# Side-chain changes in a minibinder against a halobacterial winged helix-turn-helix domain

Target, a winged helix-turn-helix DNA-binding domain from Halobacteria: MRPRVEWMNQTDDRILELLAESDLILTPAVIGKNLEYTRNWVSRRIGKLEDASLVEPVDSGYYRITDRGREYLSGEIDADELE

Starting design, a 94-residue minibinder: SNDEVDAVLRAAFRVLRRLGGDSEEFEDALNTVHGVFQDPADLGLSPGELAAAASAALDILIRHLRQLVRAHGDDPEARAALRALRRLLRRVRQ

The site centres on target E36, Y37, T38 and W41. Binder helix 1 meets target R14 and the stretch from K33 to T38, while helix 2 covers target Y37, T38 and W41 and reaches N9. The following binder loop presents aspartates to target R44, R45 and K48. All structures and shifts in binding described here come from computation, not experiment.

Each variant is compared with the parent sequence, the best design at that point.

## 1. F13→Y

Binder F13, in helix 1, rests against target E36, Y37 and T38. Tyrosine leaves predicted binding about level. It touches the same residues, so the added hydroxyl seems to contribute little.

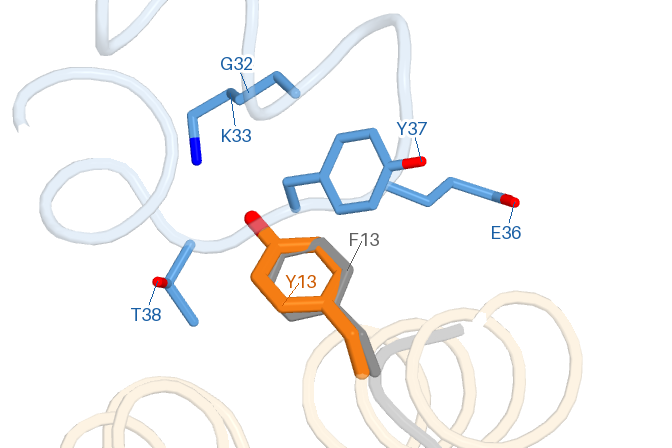
F13→Y near target E36, Y37 and T38, with the old side chain gray, the new one orange and target residues blue. Here and below, any dashes link polar atoms that lie close in one sampled model; the text counts only contacts that most of the models share.

## 2. A57→G

Binder A57 lies in helix 3, without lasting contact with the target. Glycine brings neither a predicted gain nor a loss. It also stays off the interface, a likely explanation, although binder D39 acquires a salt bridge to target K48.

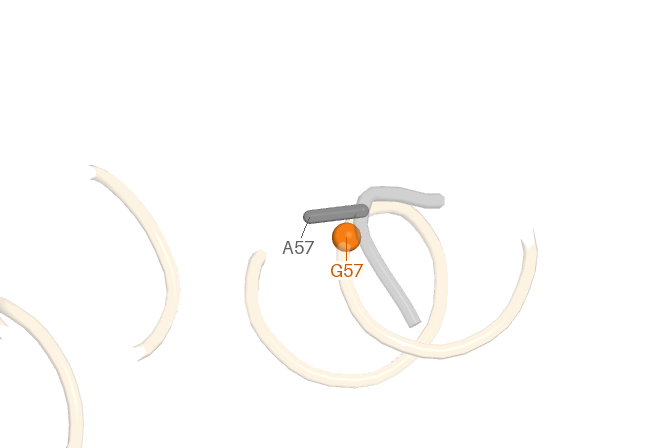
A57→G, with no target residue near enough to draw.

## 3. D42→Q

In the binder loop, D42 forms salt bridges with target R44 and K48. The variant is about as likely to bind, by the model. Neutral glutamine hydrogen-bonds to K48, suggesting that a polar contact suffices here.

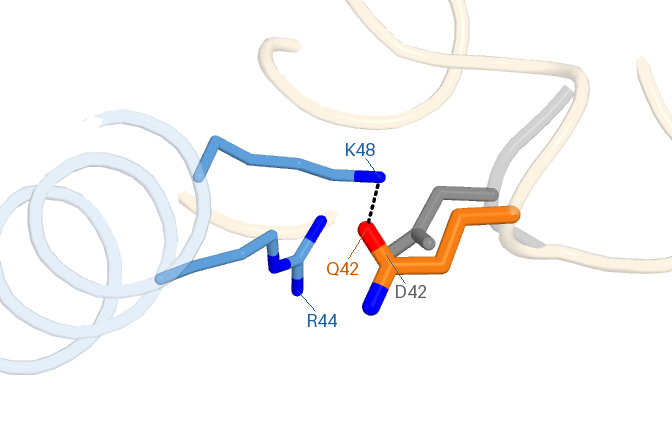
D42→Q beside target R44 and K48.

## 4. F13→H

Histidine replaces the binder phenyl ring that covers target E36, Y37 and T38. Predicted binding hardly moves. H13 contacts Y37 and T38 and hydrogen-bonds to the E36 backbone, perhaps offsetting the salt bridges to E36 that binder R10 and R14 lose.

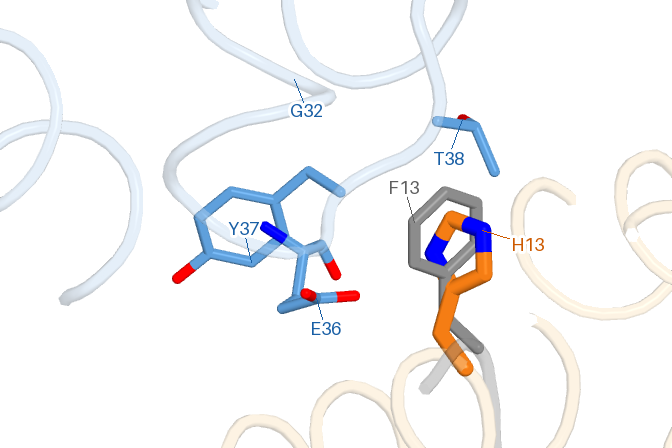
F13→H with target G32, E36, Y37 and T38.

## 5. D28→S and L43→F

Binder D28, in helix 2, grazes target N40, and loop residue L43 grazes target R44. Together the changes make a comparable predicted binder. S28 holds no stable contact and F43 only brushes R44, so both positions appear peripheral.

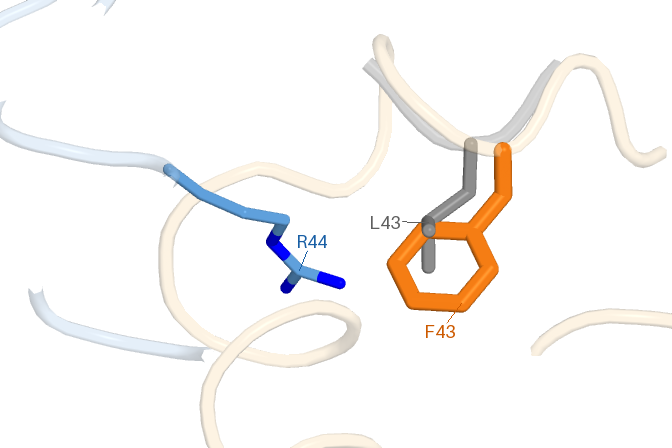
L43→F next to target R44.

## 6. R10→W

Binder R10, in helix 1, forms a salt bridge with target E36, hydrogen-bonds to the L35 backbone, and lies against target Y37 and the like-charged R14. Tryptophan causes a large predicted loss. No reliable bound arrangement emerges; plausibly, the rigid, neutral ring cannot reproduce arginine's polar contacts.

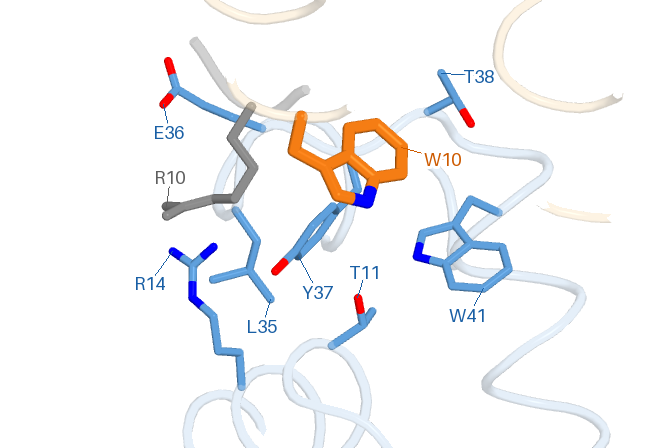
R10→W among target R14, L35, E36 and Y37.

## 7. R10→G

Glycine removes the binder side chain that reaches target R14, L35, E36 and Y37. This variant is far less likely to bind, by the model, and cannot be placed with confidence. Glycine may weaken the helix, but losses with both large and small replacements point to the missing arginine.

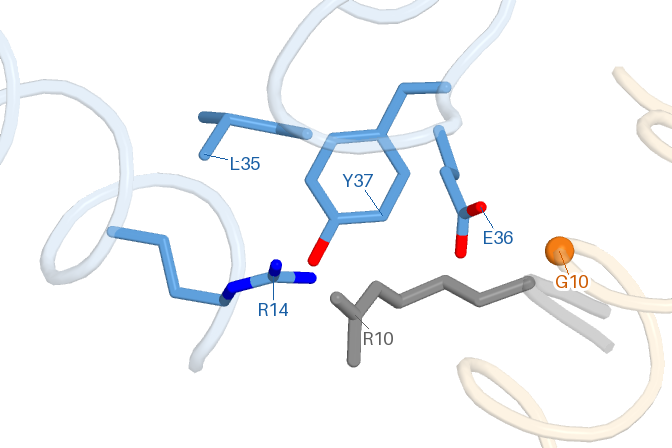
R10→G facing target R14, L35, E36 and Y37.

## 8. R10→F and D28→N

Phenylalanine replaces the binder arginine paired with target E36, and asparagine replaces the aspartate skimming target N40. The result is a much poorer predicted binder, with no dependable pose. The changes are not separated, but the other R10 variants make position 10 the likelier cause.

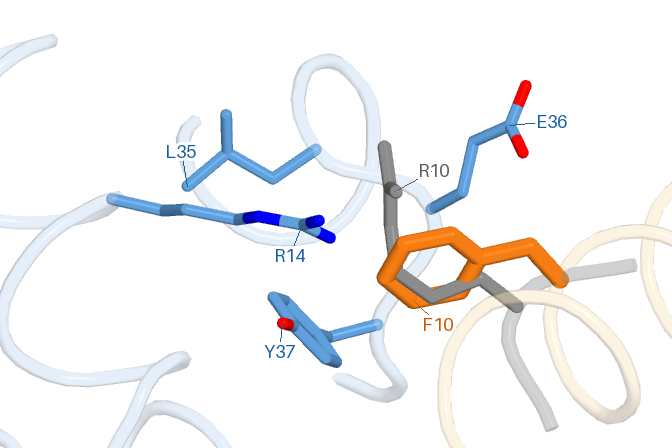
R10→F near target R14, L35, E36 and Y37.

## 9. D6→A

Binder D6, in helix 1, forms a salt bridge with target R14 and both touches and hydrogen-bonds to Y37. Alanine is predicted to diminish binding sharply. A6 merely grazes target Q10, while binder D42 loses its bridge to target R44 and D39 gains one to K48. A methyl group probably lacks the reach and polarity needed here.

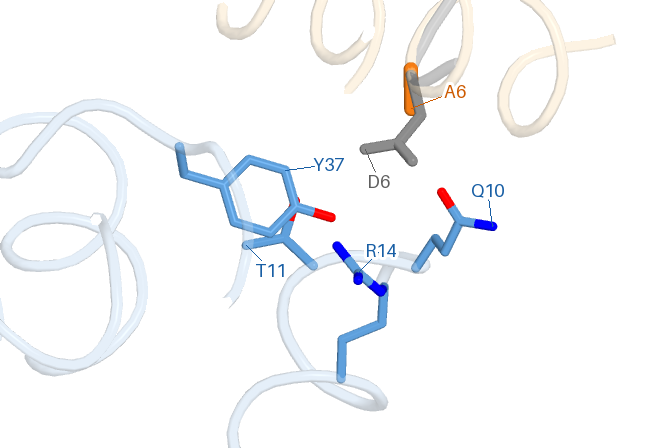
D6→A with target Q10, T11, R14 and Y37.

## 10. Q38→M

Binder Q38, in helix 2, leans on target W41 and makes a backbone hydrogen bond to N9. Predicted binding is much the same with methionine. M38 lies against both residues without that bond, implying that the side-chain amide is dispensable.

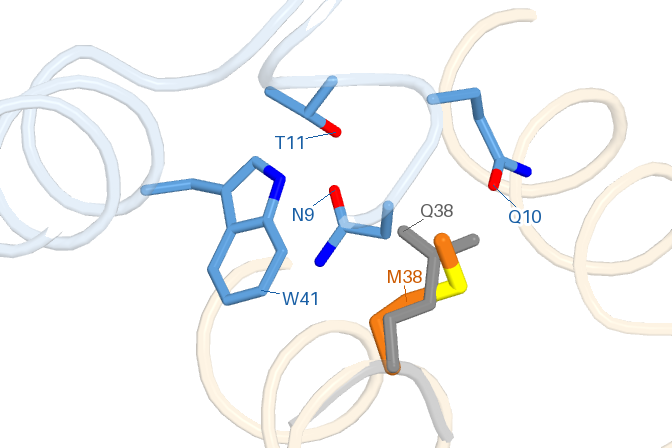
Q38→M near target N9, Q10, T11 and W41.

## 11. D6→S and N31→S

Binder D6 engages target R14 and Y37, while N31, in helix 2, lightly touches target T38, N40 and W41. A large predicted loss follows. S6 hydrogen-bonds to target Q10 and S31 to T38, and binder Q38 loses its bond to target N9. As with alanine, losing the D6 contacts is the likely cause, though S31 may contribute.

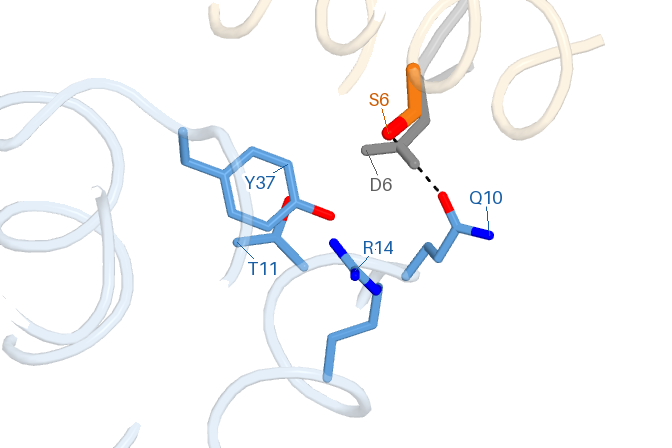
D6→S beside target Q10, T11, R14 and Y37.

## 12. N31→D and Q38→H

Binder N31 has only glancing contact with target T38, N40 and W41, and Q38 meets target N9 and W41. The pair is predicted to boost binding, and both changes enter the parent sequence. D31 settles against T38 with a hydrogen bond, while H38 touches N9 and W41. A carboxylate is a good acceptor for threonine, which may explain the gain, but neither change is tested alone.

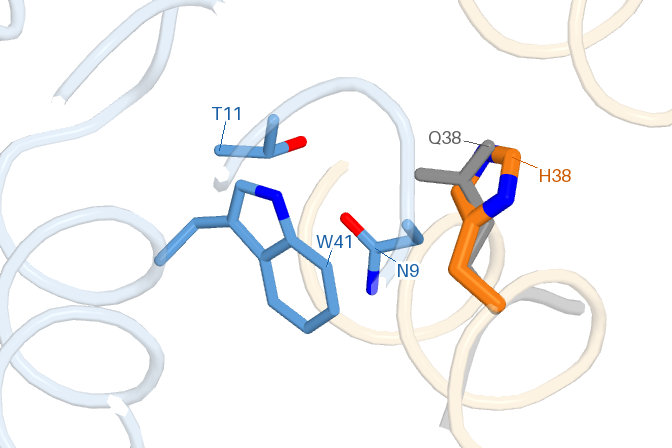
Q38→H with target N9, T11 and W41.

## 13. D31→Y

In the new parent sequence, binder D31 hydrogen-bonds to target T38. With tyrosine, the design is less likely to bind, by the model. Y31 instead lies along target N40, W41 and R44 and hydrogen-bonds to R44. This broader contact apparently does not make up for leaving T38.

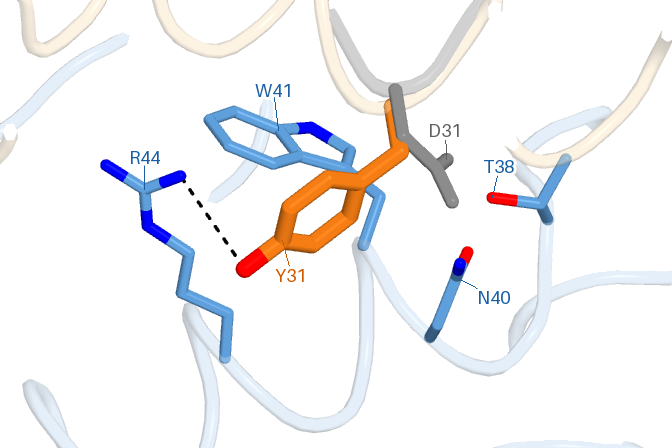
D31→Y among target T38, N40, W41 and R44.

## 14. D31→H and H34→D

These helix 2 changes swap binder D31, bonded to target T38, with H34, which rests on target Y37 and W41. Predicted binding falls steeply, and the complex is too uncertain to assign contacts. Losing the T38 bond, pressing a charge against aromatic rings, or both could be responsible.

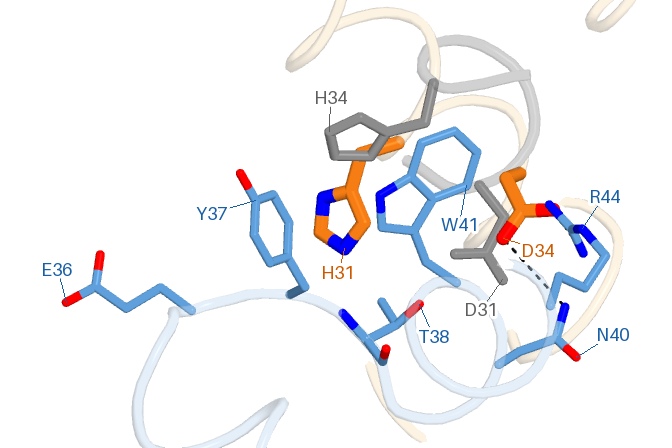
D31→H and H34→D near target Y37, T38, N40 and W41.

## 15. E27→Q and H38→Y

On binder helix 2, E27 touches target T38, and H38 touches target N9 and W41. The model finds no appreciable difference in binding. Both replacements keep those contacts, although binder D42 loses its bridge to target R44. The charge at position 27 seems unimportant.

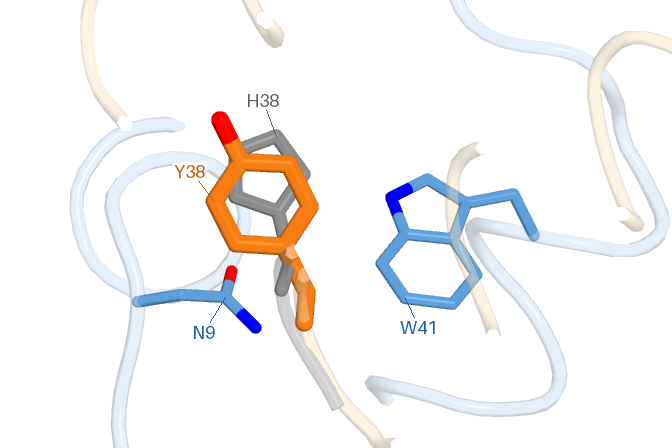
H38→Y beside target N9 and W41.

## 16. H38→G

Glycine removes the binder ring lying against target N9 and W41. This gives a better predicted binder, which becomes the parent sequence. G38 restores the backbone hydrogen bond to N9, and binder D39 and D42 nestle against target R45 and K48, respectively. Dropping the side chain may let the backbone and loop fit more closely. The gain comes despite lost contacts: the salt bridges from binder D6 to target R14 and binder D39 to target R44, and the packing of binder L30 against target T38.

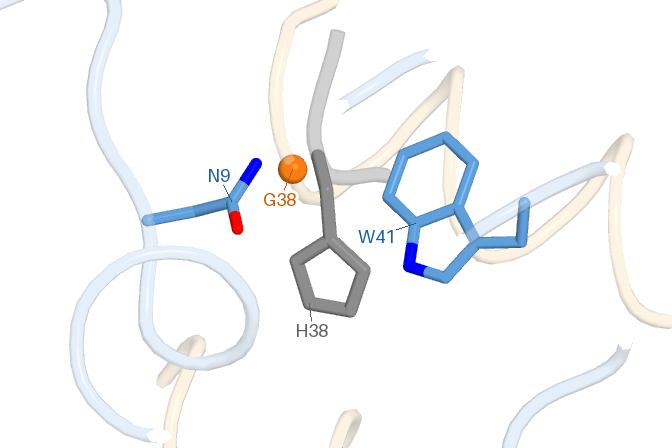
H38→G beside target N9 and W41.

## 17. F13→L

Leucine replaces the binder ring over target E36, Y37 and T38. Predicted binding holds roughly steady. L13 covers the same residues, and binder R17 adds hydrogen bonds to the target backbone at G32 and Y37. Aromaticity appears unnecessary here.

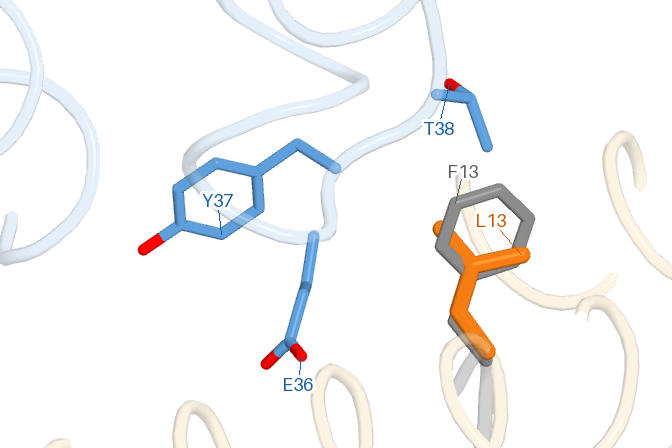
F13→L against target E36, Y37 and T38.

## 18. D59→E

Binder D59, in helix 3, has no persistent target partner. The variant is a similar predicted binder, probably because glutamate keeps the charge and also stays off the interface. Binder D39 newly touches target W7, for no evident reason.

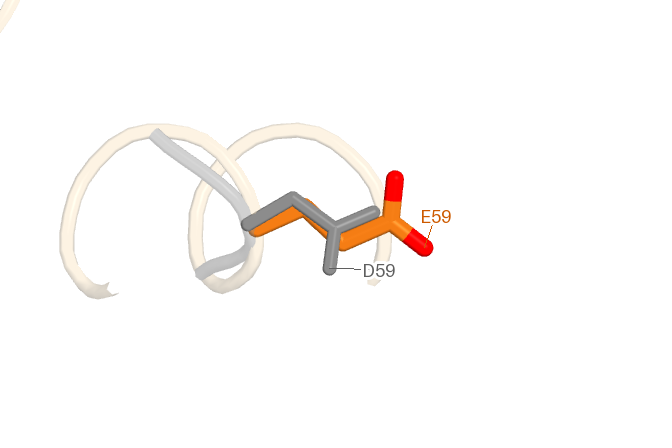
D59→E, with no target residue close enough to show.

## The best design and what the target favors

The best design is variant 16, which carries N31→D and Q38→G relative to the start and is a far better predicted binder, with a confidently modelled interface.

Final sequence: SNDEVDAVLRAAFRVLRRLGGDSEEFEDALDTVHGVFGDPADLGLSPGELAAAASAALDILIRHLRQLVRAHGDDPEARAALRALRRLLRRVRQ

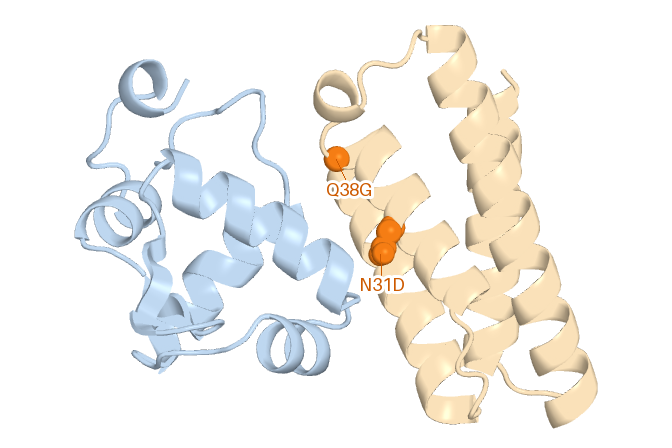
The final complex, with the target pale blue, the binder pale orange and side chains that differ from the start as orange spheres.

The predictions favor arginine at binder position 10, paired with target E36, and aspartate at 6, hydrogen-bonded to target Y37. That bond survives in the final design while the bridge to target R14 does not, so it may be the more important. On helix 2, they favor aspartate at 31 against target T38 and glycine at 38, whose backbone bonds to target N9. Binder H34 seems worth keeping over target Y37 and W41, although it is never changed alone.

Binder position 13 accepts aromatic rings or leucine. The acidic loop complements target R45 and K48, though glutamine serves about as well at binder position 42, and the helix 3 changes make little difference. The predictions disfavor replacing R10, shortening D6 to alanine or probably serine, placing tyrosine at 31, and swapping the residues at 31 and 34.